Side-chain chemistry at the interface of a nanobody and a DUF4258 protein

A surface that mixes carboxylates with exposed hydrophobic side chains poses a double problem: a binder must cover the nonpolar groups without stripping water from charges it cannot satisfy. The site examined here, on a DUF4258 domain-containing protein from Pseudomonadota, was such a surface, and the binder was a nanobody. Nothing was assayed; all structures and effects on binding were computed.

Target sequence: MTKKVGFKEAKRRAIEALRNKTYQIEERQEIETKNLLYGNTVSEEDVIEIIIKCRGQDHEMQPHHMVKTVDVHILRKDGWYIKFYFLDPETFFLSVHR

Starting nanobody: QVQLVETGGGLVQPGGSLRLSCTASGFTFTSYFDNWVRQAPGKGLEWLSGISQSSGYIYYVDSVKGRFTISRDNAKNTLYLQMNSLQPDDTAVYFCARLAISGPGRARLEEYWGQGTQVTVSS

The two are predicted to dock like this:
Amino acid sequence: MTKKVGFKEAKRRAIEALRNKTYQIEERQEIETKNLLYGNTVSEEDVIEIIIKCRGQDHEMQPHHMVKTVDVHILRKDGWYIKFYFLDPETFFLSVHR
Amino acid sequence: QVQLVETGGGLVQPGGSLRLSCTASGFTFTSYFDNWVRQAPGKGLEWLSGISQSSGYIYYVDSVKGRFTISRDNAKNTLYLQMNSLQPDDTAVYFCARLAISGPGRARLEEYWGQGTQVTVSS
């Protein structure tokens, strides 16, 4: 039985996916403004710099809007809003914006 | 053409066991995340358990932890739910639900459901 992914593991896996460029971007409305990784407005390194600074208090979780058995991780730091989740083996970014 | 078919439902006594199967066919997506969901009489949907394609991520709602086991056999395109220590309040229609994931770069997520199989736990 696999444990829930907590803040520290979610942070590590999100950074790893960004460094290796192995993440996916979930299709969504307003993707150009809500996910700045999609348009290359920000780099993976820009997002990593924000995530590295996050602490447990910057993190919350909620069920995914389609699949209630999947946890979405939300980071709020320095005016940034970052939403991502894991569907093994992939990491998906739903939101990356200020 | 895509299809999910549940089997293995039925009538059991309290404390009994059942194994549900869900066989998938016609799918051509790159990956899948599969779930068991139930609906008790007069109630809403309850998402019970989910499993990733590699079985590396497994989720259970607290009410079924330790009693239910989700698994998959990718060679047979089949999802399983082993249900032990069944109680009357486990009585429900059980559905398999598949999240199908397409495309590199921009992942499109599509949700598919089987027809459901009835599980009744009664003396």
């Amino acid at each position: 039985m696999t444990k829930k992914v907590g803040f520290k593991e979610a942070k590590r896996r999100a950074i790893e996916a960004l460094r290796n460029k192995t993440y996916q971007i979930e299709e969504r409305q307003e993707i150009e403004t809500k996910n700045l990784l999609y348009g290359n407005t920000v780099s993976e390194e820009d997002v990593i710099e924000i995530i590295i600074k996050c602490r447990g208090q910057d993190h919350e979780m909620q069920p995914h809007h389609m699949v209630k058995t999947v946890d979405v991780h939300i980071l709020r730091k320095d005016g940034w809003y970052i939403k991502f989740y894991f569907l093994d083996p992939e990491t998906f970014f739903l939101s990356v914006h200020r | 053409q895509v299809q999910l078919v549940e089997t293995g439902g039925g009538l059991v006594q309290p404390g009994g066991s059942l194994r549900l199967s869900c066989t998938a066919s016609g799918f051509t997506f790159t990956s899948y995340f599969d779930n068991w969901v139930r609906q008790a009489p007069g109630k809403g949907l309850e998402w019970l358990s989910g499993i990733s394609q590699s079985s590396g991520y497994i989720y259970y709602v607290d009410s079924v932890k330790g009693r239910f086991t989700i698994s998959r056999d990718n060679a047979k395109n089949t999802l399983y739910l082993q249900m032990n220590s069944l109680q009357p309040d486990d009585t429900a229609v059980y559905f398999c639900a598949r999240l199908a994931i397409s495309g590199p770069g921009r992942a499109r997520l599509e949700e598919y459901w089987g027809q459901g199989t009835q599980v009744t736990v009664s003396s």

Residues were numbered sequentially along each chain, not by an antibody scheme. In the starting model, the binder's CDR1 and CDR2 loops and framework Trp47 met the target's Val67 to Val70 loop, Leu87 and Asp88. CDR3 paired its backbone with target Ile25 and Glu27 and reached Tyr38, Met66 and Phe92. A script chose the edits, and each variant was built on and compared with the best design so far, called the template.

Under N35D and Y57I, predicted affinity for the target went down. Asn35 in CDR1 had hydrogen-bonded to target Thr69, and Tyr57 in CDR2 to that residue's backbone. Isoleucine cannot form such a side-chain bond, and aspartate replaces a neutral amide with a charge, so the hold on Thr69 may have suffered. The variant could not be placed reliably on the target.

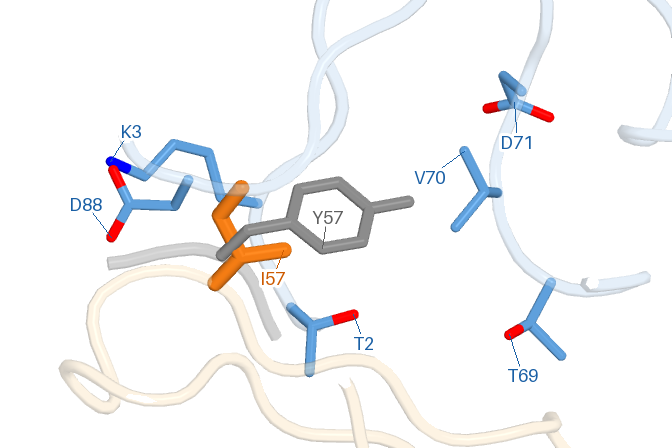
Y57I near target Thr2, Thr69 and Asp88, with the old side chain gray, the new one orange and target residues blue. Only one of the repeated predictions is pictured each time, with dashes for its possible hydrogen bonds; the discussion ignores those that don't recur across predictions.

The computed effect of R106M and E111W on affinity was detrimental. In CDR3, Arg106 had formed a salt bridge with target Glu27 and a hydrogen bond to Tyr38, whereas methionine kept only the packing against Tyr38. Binder Trp111 bonded to target Glu26 and lay against Met66, which the glutamate had only grazed. The binder also shifted, gaining some contacts and losing others, including the bond from its Asn35 to target Thr69. The lost polar interactions plausibly outweighed the gains.

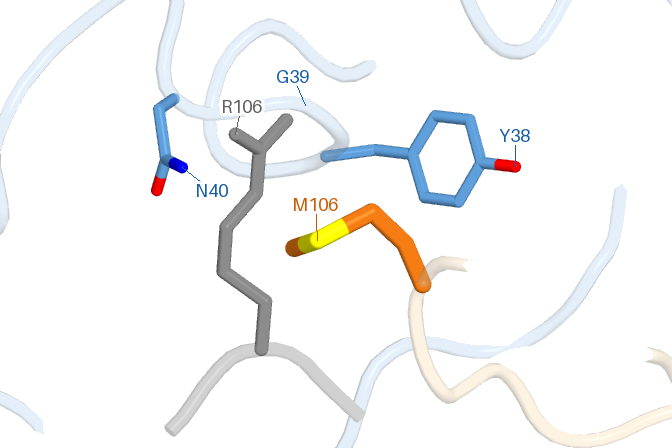
R106M beside target Tyr38, with the old binder laid onto the new pose.

P104G and A107R were predicted to render the binder far less potent at binding than the template. In CDR3, Pro104 had skimmed target Gln24, while Ala107 had paired with the backbone of target Ile25 and Glu27 and rested on Phe92. Exchanging proline for glycine may have loosened the loop, but no dependable complex emerged and the two effects could not be separated.

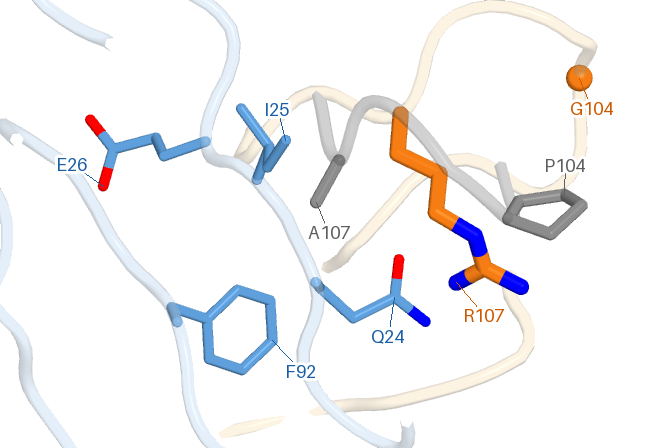
A107R and P104G laid onto the template's pose, near target Gln24, Ile25 and Phe92.

Against the template, the G50T and L99Y variant bound far more weakly in the prediction. Gly50 in CDR2 had sat just within reach of target Thr69, and Leu99 in CDR3 against target Val67. Both edits added bulk beside the same target loop, suggesting crowding, although the new contacts were uncertain.

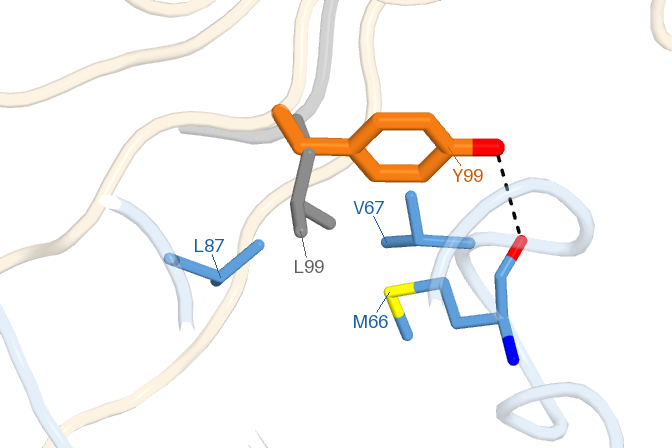
L99Y with target Met66, Val67 and Leu87.

For I58E and Y59N, modelled affinity showed a steep decline from the template. In CDR2, Ile58 had lightly touched target Thr2, and the ring of Tyr59 had covered target Thr69. The variant found no convincing position, perhaps because a small amide could not replace that aromatic surface.

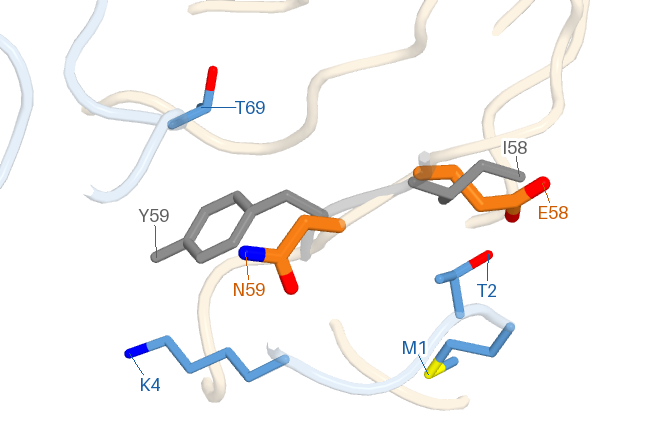
Y59N and I58E laid onto the template's pose, near target Met1, Thr2 and Thr69.

Under G105R and A107R, expected affinity fell sharply. Both CDR3 positions had made backbone hydrogen bonds, Gly105 to target Gln24 and Ile25, and Ala107 to target Ile25 and Glu27. Two long, positive side chains flanking the binder's Arg106 might have disturbed this pairing, but there was no reliable structure to confirm it.

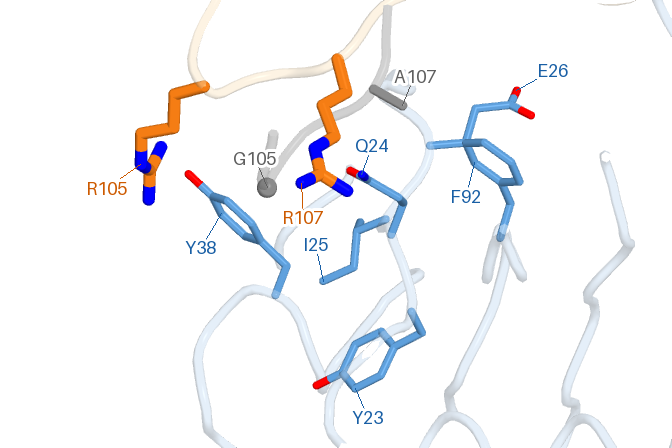
A107R and G105R laid onto the template's pose, near target Gln24, Ile25, Tyr38 and Phe92.

The predicted effect of P104G and L109K on affinity was strongly detrimental. Leu109 in CDR3 had packed against target Glu26 and Met66, while binder Pro104 was marginal to the interface. Lysine could in principle pair with the glutamate, yet no clear binding mode resulted. A charge beside methionine, a more flexible loop, or both may have been responsible.

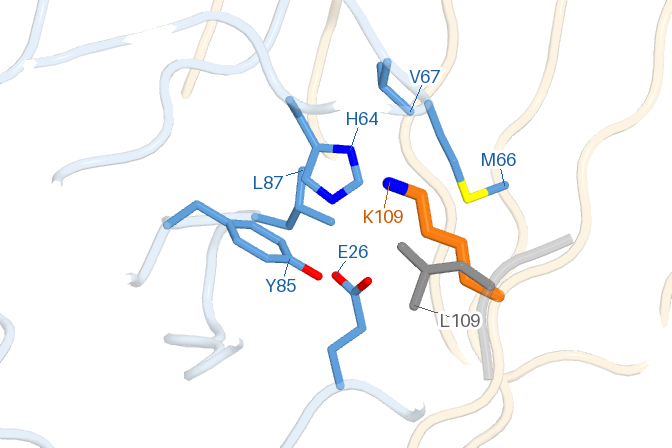
L109K laid onto the template's pose, among target Glu26, His64, Met66 and Tyr85.

L99W and G105S left the binder, by prediction, much less able to bind than the template. The new contacts could not be established. In CDR3, tryptophan may have been too large for leucine's place against target Val67, as tyrosine may have been, and serine could have constrained the backbone that bonded to target Gln24 and Ile25.

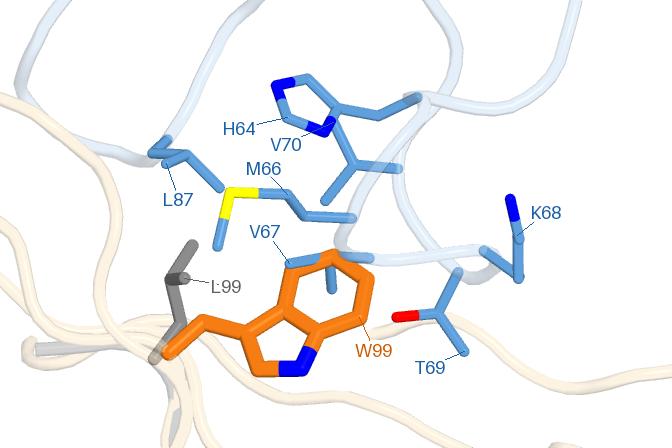
L99W laid onto the template's pose, beside target Met66, Val67 and Leu87.

Compared with the template, the S52N and G103Y variant was computed to bind far more weakly. Ser52 in CDR2 had fitted against target Asp88, and Gly103 in CDR3 had brushed target Gln24. Either small residue may have lacked room for a larger one, although the variant's placement was too doubtful to tell.

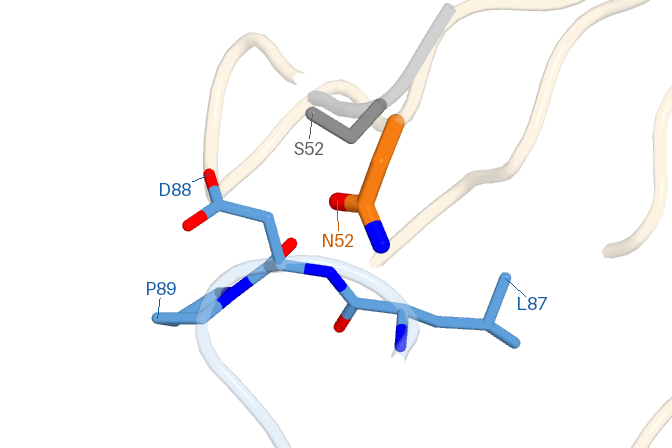
S52N laid onto the template's pose, beside target Leu87, Asp88 and Pro89.

With F29Y and A107R, predicted affinity registered a large decline from the template. Phe29 in CDR1 had made no consistent target contact, so any effect there was presumably indirect, whereas binder Ala107 had lain against target Phe92. Again no trustworthy complex formed, and the contacts did not reveal which edit was responsible.

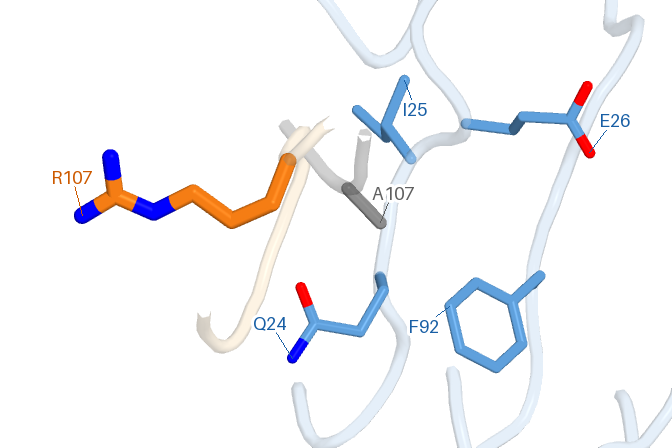
A107R laid onto the template's pose, near target Gln24, Ile25, Glu26 and Phe92.

Under F33Y and E111L, predicted affinity went up greatly. Tyr33 in CDR1 kept phenylalanine's packing against target Val67, Val70 and Leu87, and added packing on Thr69 and hydrogen bonds to its side chain and backbone. In CDR3, Leu111 settled against target Met66, offering a nonpolar partner where glutamate had scarcely reached. Elsewhere, the backbone of binder Ile58 bonded to target Thr2, and binder Arg106 met target Ile31. Both edits appeared to suit their surroundings, and they were carried forward together as the new template.

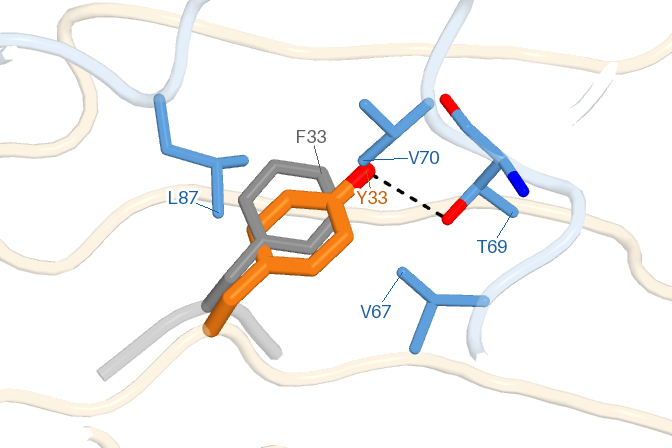
F33Y with target Val67, Thr69, Val70 and Leu87.

The modelled effect of I101V and A107R on affinity was beneficial. In CDR3, Arg107 retained alanine's backbone pairing and contact with target Phe92, while adding a salt bridge to Glu90 and both packing and a hydrogen bond with Gln24. Binder Val101 largely withdrew from target Phe92, and binder Tyr57 exchanged its bond to target Thr69 for contact with Asp88. Since A107R had appeared in three unfavorable variants, its value seemed to depend on context: the shorter valine may have made room, or the improved template may have held the binder more steadily. This variant became the template.

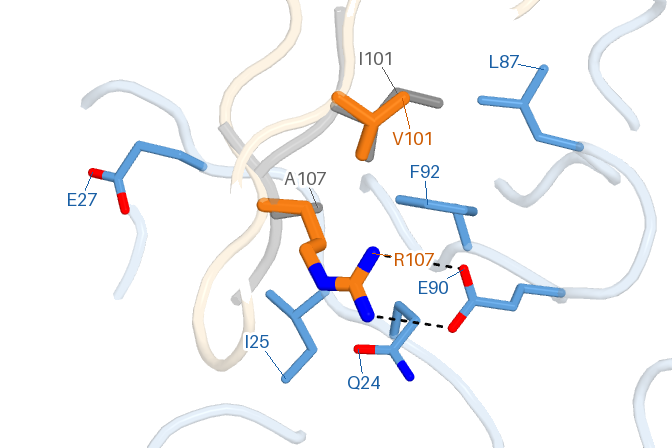
A107R and I101V with target Gln24, Leu87, Glu90 and Phe92.

G50T and R107M were expected to render the binder far less potent at binding than this template. Met107 in CDR3 preserved the packing and backbone pairing but lost the salt bridge to target Glu90 and the bond to Gln24. Thr50 in CDR2 gained a hydrogen bond to target Thr69, while binder Tyr33 lost its own bonds there and turned to the backbone of target Asp88. The threonine thus seemed to compete with an existing partner.

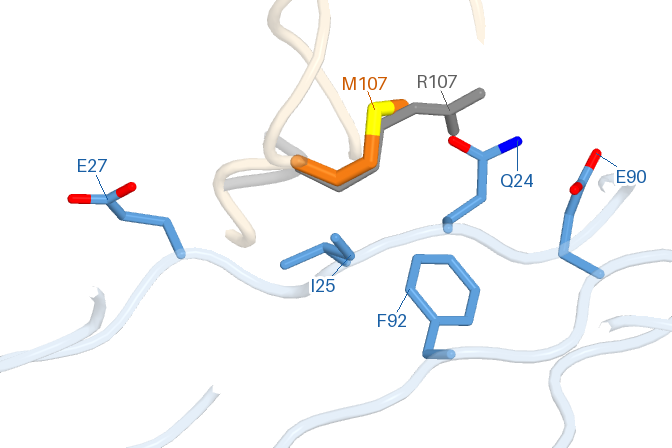
R107M with target Gln24, Glu90 and Phe92.

Set against the template, the Q53S and G56S variant was predicted to bind more weakly. In CDR2, position 53 made no lasting contact before or after. Ser56 gained a hydrogen bond to target Asp88, but binder Ser52 and Ser54 both lost theirs, which was apparently a poor exchange around a carboxylate that already had donors.

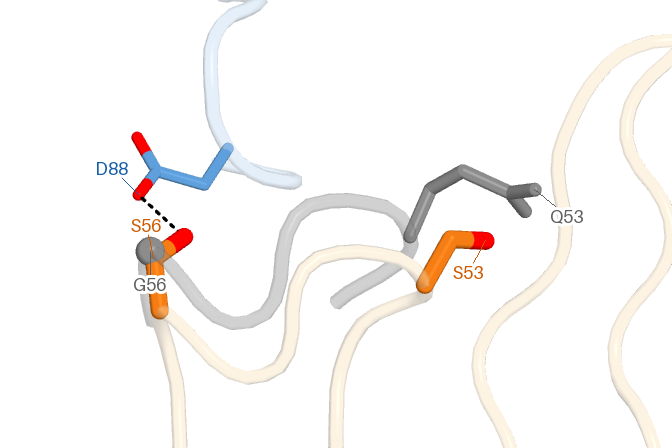
G56S and Q53S with target Asp88.

For G103S and L111I, computed affinity showed a large decline from the template. In CDR3, position 103 remained without a stable contact, and Ile111 touched target Val67 as well as Met66. Binder Ser52 lost its bond to target Asp88, while binder Tyr57 left target Thr2 and Asp88 for the backbone of Thr69. These modest changes did not readily explain so large a loss.

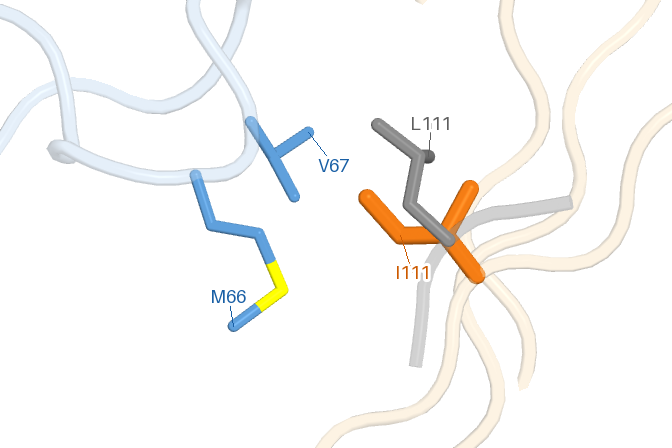
L111I with target Met66 and Val67.

Under Y59T and L109N, modelled affinity dropped steeply. Tyr59 in CDR2 had covered target Thr69, and Leu109 in CDR3 had lain against target Glu26 and Met66. The smaller, polar replacements gave no credible complex, consistent with a need for packing surface at one or both positions.

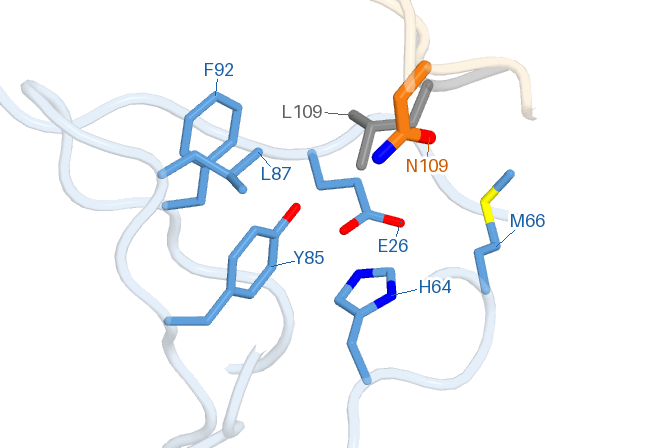
L109N laid onto the template's pose, among target Glu26, His64, Met66 and Tyr85.

The expected effect of Y33V and Y59Q on affinity was severely detrimental. These edits in CDR1 and CDR2 removed two rings that had packed against target Thr69, and the binder's position became uncertain. Valine has no hydroxyl to bond with that threonine and was probably too short to span target Val67, Val70 and Leu87.

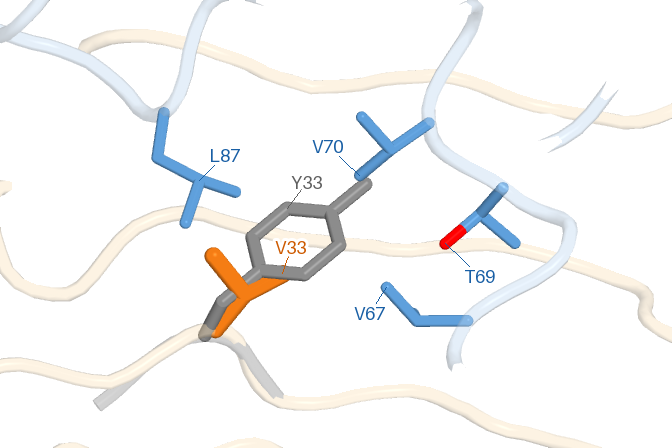
Y33V laid onto the template's pose, near target Val67, Thr69, Val70 and Leu87.

R107Y and L109Y were predicted to make the binder much less potent at binding than the template. In CDR3, Tyr107 kept the backbone pairing and packed against target Gln24, Ile25 and Phe92, but lacked arginine's salt bridge to Glu90 and bond to Gln24. Binder Tyr109 retained leucine's contacts and added a bond to target Glu26, while binder Ser52 lost hold of target Asp88. As with methionine at position 107, packing seemed a poor substitute for charge, though neither edit was tested alone. The template stayed unchanged.

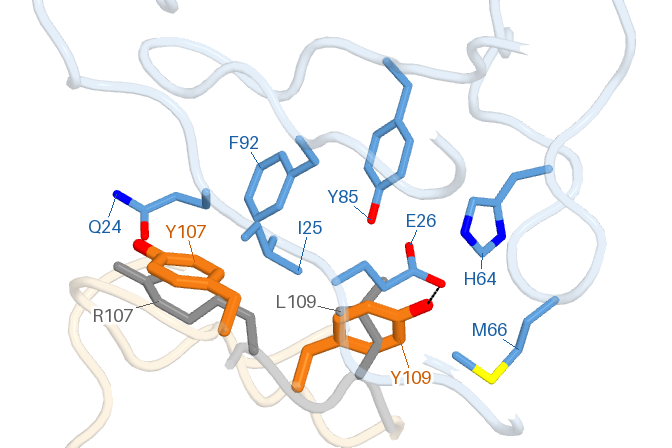
R107Y and L109Y with target Gln24, Glu26, Met66 and Phe92.

The best design overall carried F33Y, I101V, A107R and E111L. It was predicted to bind far better than the starting nanobody, and its interface was modelled with confidence.

Final nanobody: QVQLVETGGGLVQPGGSLRLSCTASGFTFTSYYDNWVRQAPGKGLEWLSGISQSSGYIYYVDSVKGRFTISRDNAKNTLYLQMNSLQPDDTAVYFCARLAVSGPGRRRLELYWGQGTQVTVSS

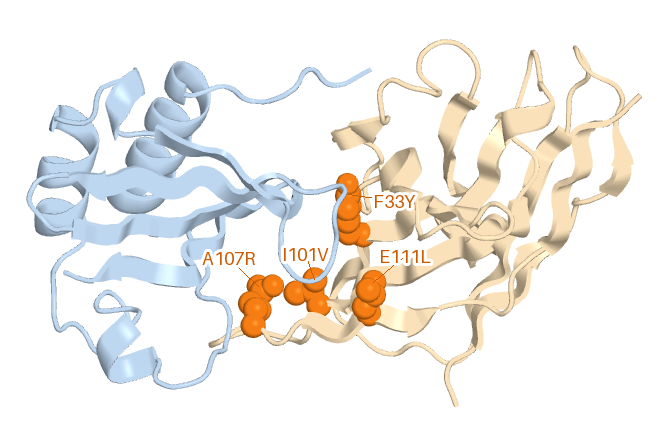
The final complex, with the target pale blue, the binder pale orange and the side chains that differ from the start as orange spheres.

Because edits came in pairs, the preferences of single positions remained inferences. At the target's Val67 to Val70 loop, the predictions favored a tyrosine at binder position 33, combining a ring for packing with a hydroxyl for target Thr69, supported by binder Asn35, Trp47 and Tyr59. They favored leucines at binder positions 99, 109 and 111 over the target's Met66, Val67 and Leu87, and small hydroxyl donors at binder positions 52 and 54 for target Asp88. In CDR3, they favored backbone pairing with target Ile25 and Glu27, together with arginines at 106 for target Glu27 and at 107 for target Glu90. The latter was favored only alongside binder Tyr33, Val101 and Leu111.

The predictions disfavored variants that removed either arginine or the ring at binder position 59, enlarged Gly50 or Leu99, or replaced Leu109 with a polar or aromatic residue. They also argued against adding a hydrogen bond to target Thr69 or Asp88 at the expense of those already in place.